The target is a BrnT family toxin from the Terrabacteria group.

Target sequence: MQFEWDDAKNDINIRKHGIDFADVPVMFQSPMLVDLDDRTEYGEERWIGIGPFHMIIAVVIYTERGEHRIRIISARKATKYERQRYEQAYPY

Starting minibinder sequence: DEEAERQFNEQFRLSEERADALGLNFAVDLTDDEDEVLVDVYSADGEHRFNGFVSDDAEPLEALLDRLEAAVLAQ

Here is the predicted structure of the unmutated complex.
Amino acid sequence: MQFEWDDAKNDINIRKHGIDFADVPVMFQSPMLVDLDDRTEYGEERWIGIGPFHMIIAVVIYTERGEHRIRIISARKATKYERQRYEQAYPY
Amino acid sequence: DEEAERQFNEQFRLSEERADALGLNFAVDLTDDEDEVLVDVYSADGEHRFNGFVSDDAEPLEALLDRLEAAVLAQ
């Protein structure tokens, strides 16, 4: 699996959310809750993944670019609702 | 410039604090556009949701929160 992103967007994500996209691929090595992002029409399928990131639950917005390539769009801490969804699906 | 960005980010922090005080969920996600984010605000049970694109003007963000607060109160 290859990961890619826009460097300018990564800079913005670090400033707004404190998360570097370079660290985000680790989330794909653990179980995630994955939903289709239907909040707007993107012209492509976008996904919302909820899963562990370091010591928190985080959310990654991503799309698949061809085979075995993931483009990271945004990453942030999970909301209370999203964290609870994850913990209910993976109680521990 | 950096001052405008800091003020813009502070408005998001204040909006997150307002959402938390109201028991709402508040999420900000980057989009393909450089100066635009997608804001998603919703009730604790997920039944009342609003989202919209927000640029450097925080007025739409406050309006989204006002609408969600009103929708929660009307149920």

Every structure here is computed rather than measured, as is every gain, loss or tie.

The first trial, L30T, comes out far behind the starting design in the prediction. Leu30, on the binder's first strand, nestles against the target's Lys9, Ile12, Asn13 and Ser74 and makes a backbone hydrogen bond to Ser74. With threonine, the binder has no reliable placement. A short, polar side chain probably cannot fill the space that leucine occupies.

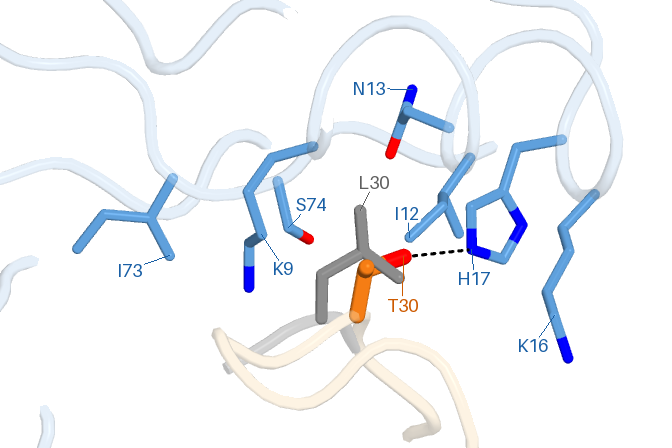
L30T, with the old side chain in gray, the new one in orange and target residues, including Lys9, Ile12, Asn13 and Ser74, in blue. In every panel, a dashed line is a polar contact in that particular model; the description keeps to bonds found in a majority of the models.

Y42E is predicted to destabilize the complex severely. The binder's Tyr42, on the second strand, lies against the target's Thr79 and Tyr81 and hydrogen-bonds to Thr79. Glutamate replaces a broad ring with a charged group, and the binding arrangement becomes uncertain, plausibly because that packing surface is gone.

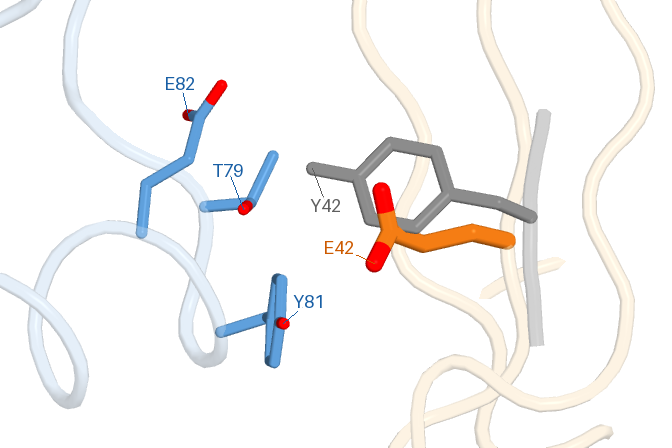
Y42E beside the target's Thr79, Tyr81 and Glu82.

F12M+E34L gives a large predicted loss. Phe12, in the binder's first helix, only grazes the target's Lys16, while the binder's loop residue Glu34 brushes the target's Lys9 and Ile12. The variant cannot be placed with confidence. Such light contacts don't explain the result, and either substitution could be responsible.

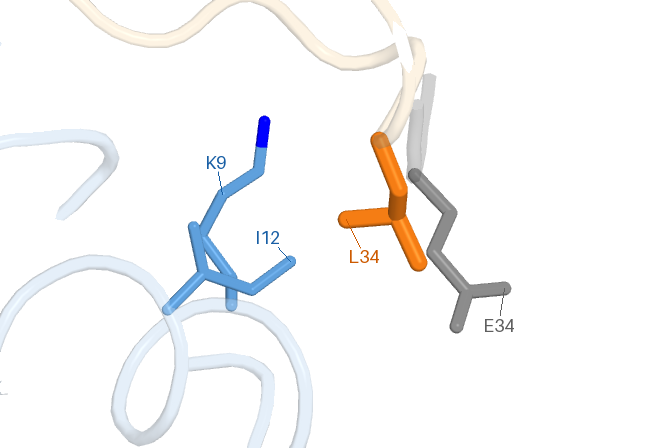
E34L near the target's Lys9 and Ile12.

D29L+F53Y also falls far behind in the prediction. Asp29, on the binder's first strand, forms salt bridges with the target's Arg39 and Arg76 and rests against Ile61 and Arg76. Phe53, on its third strand, touches the target's Thr40. No dependable complex emerges for the variant. Removing a negative charge from beside the arginines is the likelier cause, though the added hydroxyl at position 53 is not tested separately.

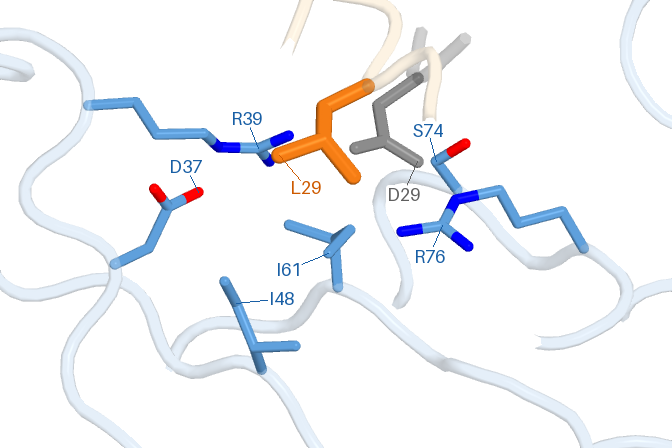
D29L laid onto the earlier design's pose, with target residues including Arg39, Ile61 and Arg76.

D35N leaves the prediction about where it was. Neither aspartate nor asparagine makes a lasting target contact from this binder loop, so the charge seems dispensable. The starting design remains the current lead.

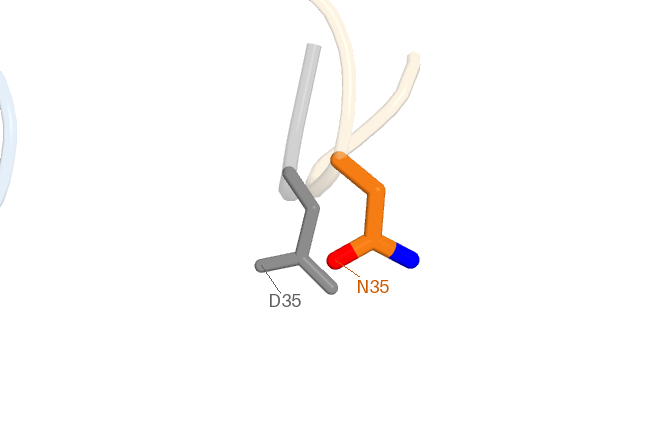
D35N, with no target residue close enough to draw.

L65V is another predicted tie and is not kept. The position lies in the binder's second helix, where neither leucine nor the smaller valine steadily engages the target.

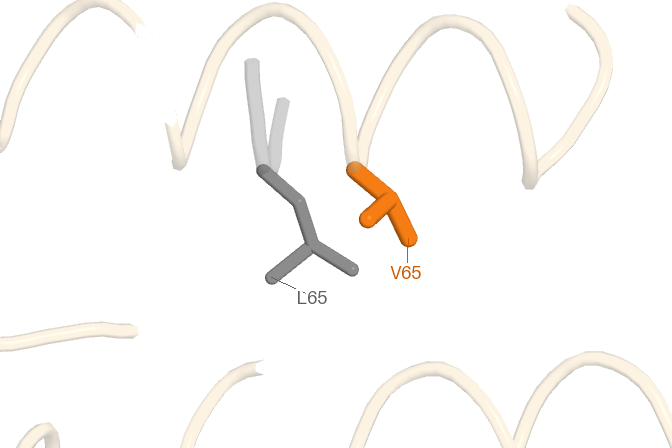
L65V, with the old binder laid onto the new pose and no target residue near enough to show.

With L38G, the predicted loss is large. Leu38, on the binder's second strand, leans on the target's Arg39, and the glycine variant finds no convincing fit. Glycine removes the side chain and makes a strand more flexible, so both the contact and the binder's own sheet may suffer.

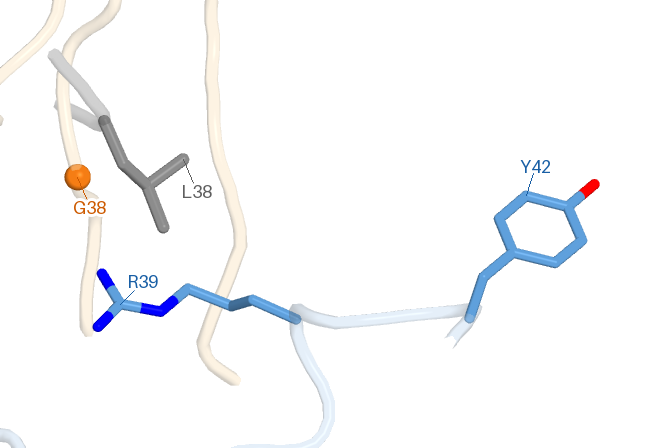
L38G beside the target's Arg39 and Tyr42.

A44P+E69I comes out ahead in the prediction and becomes the current lead, so both substitutions carry forward. The binder's loop position 44 skims the target's Tyr81 as either alanine or proline, and position 69, in the second helix, has no persistent target contact before or after. The contacts don't explain the gain. Proline might stiffen the loop, but neither substitution can be credited alone.

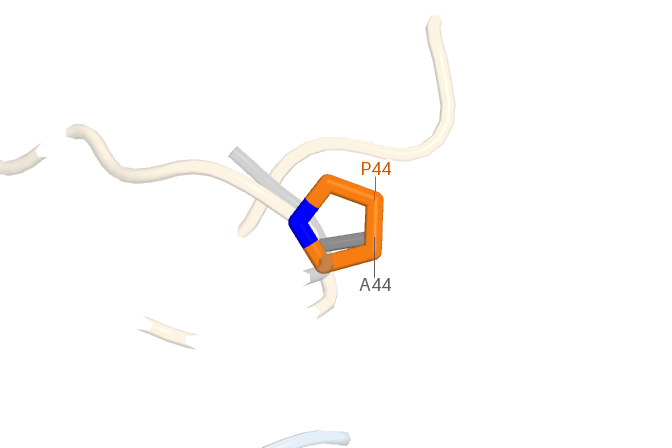
A44P, with no target residue within drawing range.

V37K+R49W is predicted to destabilize the complex strongly relative to the new lead. Val37, on the binder's second strand, sits against the target's Lys16. Lysine keeps that contact but brings like charges together. On the binder's third strand, tryptophan presses against the target's Tyr81, which Arg49 hardly reaches. Charge repulsion or the loss of the arginine may outweigh the added packing.

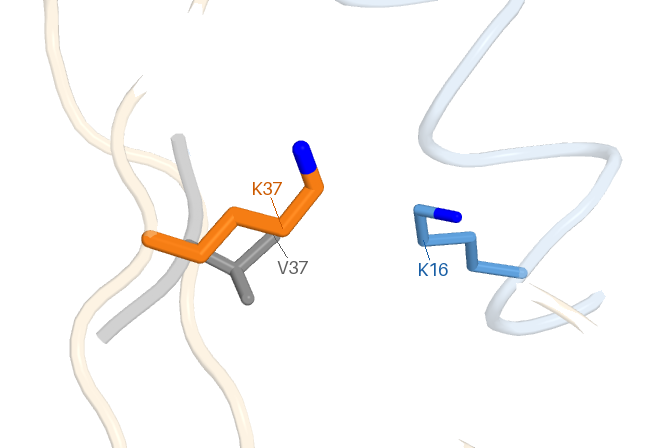
V37K next to the target's Lys16.

V37D+G46Q comes out behind in the prediction. The binder's Asp37 trades valine's packing for a salt bridge with the target's Lys16, and its loop residue Gln46 turns a faint contact with the target's Tyr81 into packing and a hydrogen bond. Elsewhere, however, the binder's Tyr42 stops packing against the target's Thr79, and the binder's Arg49 ends up near the like charge of the target's Arg39. Attractive local contacts can apparently cost more than they return.

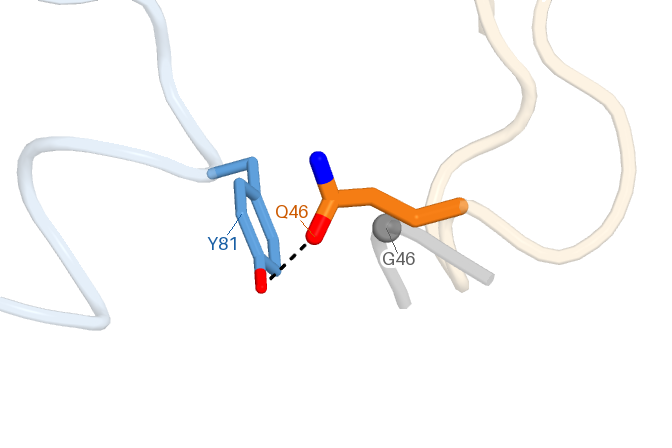
G46Q alongside the target's Tyr81.

F8L+L30M produces a steep predicted loss. Phe8, in the binder's first helix, has only a glancing contact with the target's Lys16, whereas the binder's Leu30 fits among the target's Lys9, Ile12, Asn13, Lys16 and Ser74 in the current lead. The variant's placement is unresolved. Together with L30T, this suggests that the site favors leucine's particular shape, although F8L may share the blame.

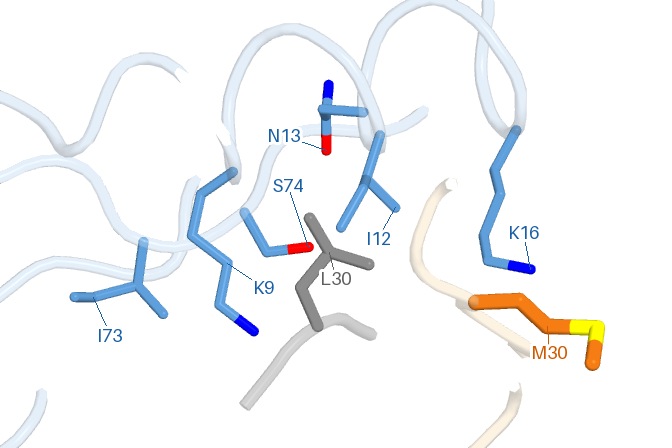
L30M laid onto the earlier design's pose, among target residues including Lys9, Ile12, Asn13 and Ser74.

Y42F finishes level with the current lead in the prediction and is not adopted. Phenylalanine loses the hydrogen bond to the target's Thr79 but still lies against Thr79 and Tyr81, and now Glu82 as well. Meanwhile, the binder's Asn25 picks up a hydrogen bond to Thr79. Set beside Y42E, this implies that the ring matters more than its hydroxyl.

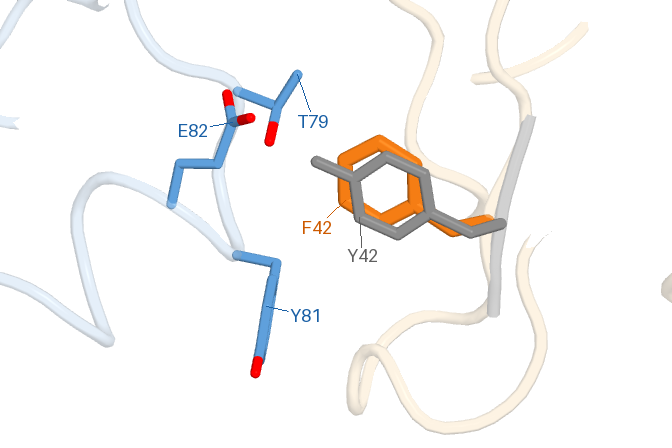
Y42F with the target's Thr79, Tyr81 and Glu82.

R49A drops far behind in the prediction. The binder's Arg49 makes only marginal contact with the target's Tyr81, yet alanine leaves the complex poorly defined. The interface contacts don't account for this. The arginine may instead support the binder's own structure.

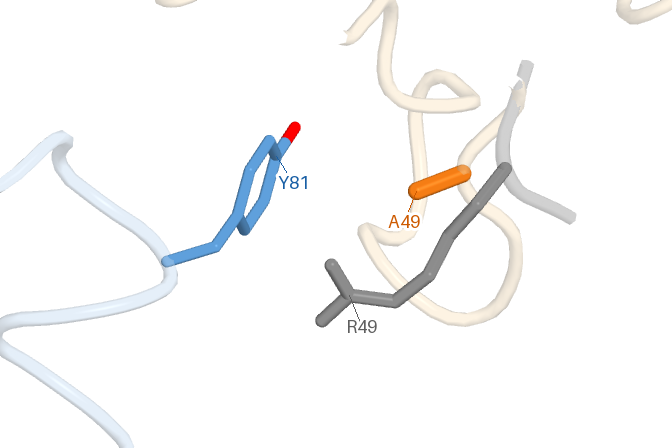
R49A near the target's Tyr81.

D40E is predicted to stabilize the complex and joins the current lead. From the binder's second strand, both aspartate and glutamate form a salt bridge with the target's Arg39. Glutamate is one carbon longer, which may let the same charges meet in a more comfortable geometry.

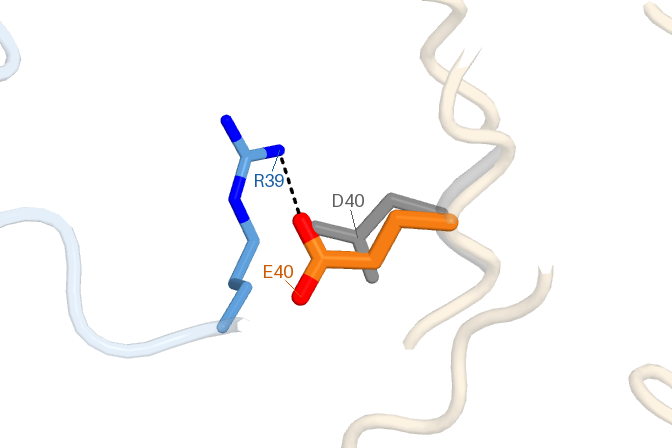
D40E beside the target's Arg39.

N9D makes essentially no predicted difference, so the lead keeps asparagine. In the binder's first helix, Asn9 touches and hydrogen-bonds to the target's Lys16. Aspartate instead lies against the target's Arg15 and forms a salt bridge with it, while the binder's Glu5 loses its own bridge to that arginine. The new pairing seems merely to replace the old one.

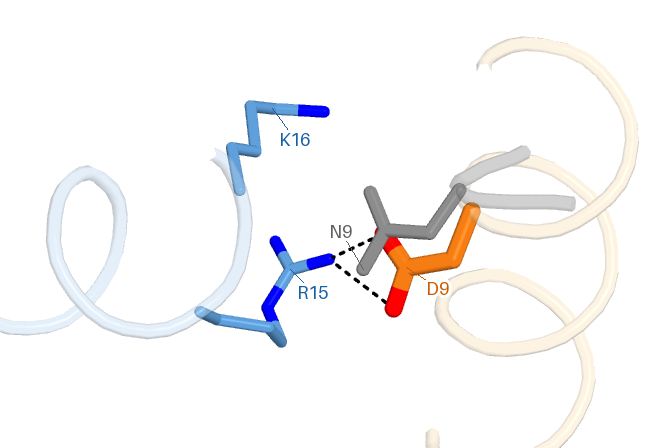
N9D with the target's Arg15 and Lys16.

V28L brings a predicted gain and is carried forward. Val28, on the binder's first strand, makes a backbone hydrogen bond to the target's His17. Leucine preserves it and adds packing against the histidine, and the binder's Phe12 now settles against the target's Lys16 and His17. The longer hydrophobic side chain appears to make this whole patch fit more snugly.

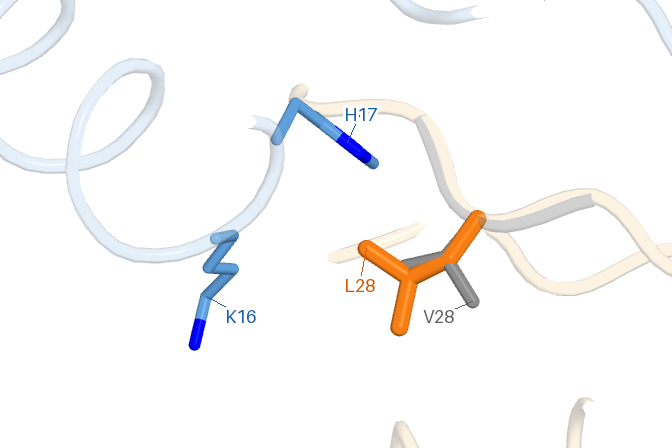
V28L next to the target's Lys16 and His17.

F8K+N25Y is predicted to destabilize the complex sharply. In the current lead, the binder's Phe8 rests on the target's Lys16. Asn25, on the binder's first strand, touches the target's Thr79 and hydrogen-bonds to the backbone of Tyr81. The variant has no trustworthy binding arrangement. The new lysine could repel Lys16, and tyrosine could be too bulky to replace asparagine, but the trial cannot separate these effects.

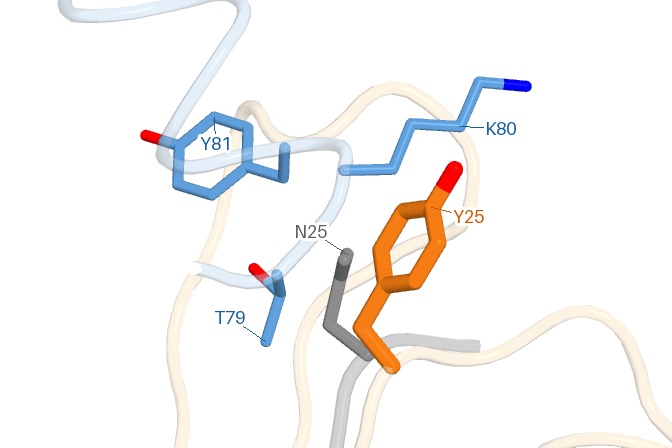
N25Y beside the target's Thr79, Lys80 and Tyr81.

The best design overall carries V28L+D40E+A44P+E69I. It comes out far ahead of the starting design in the prediction, with a confidently modelled interface.

Final sequence: DEEAERQFNEQFRLSEERADALGLNFALDLTDDEDEVLVEVYSPDGEHRFNGFVSDDAEPLEALLDRLIAAVLAQ

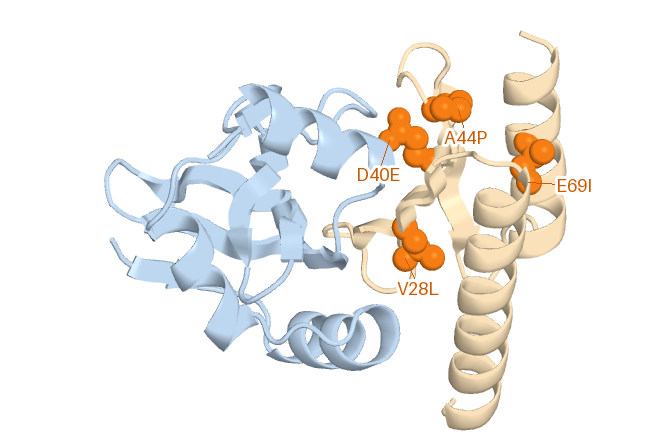
The whole final complex, with the target in pale blue, the binder in pale orange and the side chains that differ from the start as orange spheres.

Against this target, the predictions favor an interface built around the binder's first strand. That means leucine at 28 against the target's His17, aspartate at 29 paired with its Arg39 and Arg76, and leucine at 30 among its Lys9, Ile12, Asn13, Lys16 and Ser74. On the second strand, they favor leucine at 38 and glutamate at 40 to meet the target's Arg39, and an aromatic ring at 42, with or without a hydroxyl, against its Thr79 and Tyr81.

Around that core, the best model places the binder's Phe8 and Phe12 against the target's Lys16, a small polar Asn25 by the target's Tyr81 backbone, and an acidic side chain by its Arg15. The predictions also favor keeping the binder's Arg49 and the pair of Pro44 and Ile69, for reasons the contacts leave open. They disfavor threonine at 30, glycine at 38, glutamate at 42 and alanine at 49. On the weaker evidence of paired substitutions, they also argue against removing the charge at 29, putting methionine at 30 or adding either charge at 37. The clearest predicted gains come from keeping a contact's chemistry and giving its side chain a little more reach.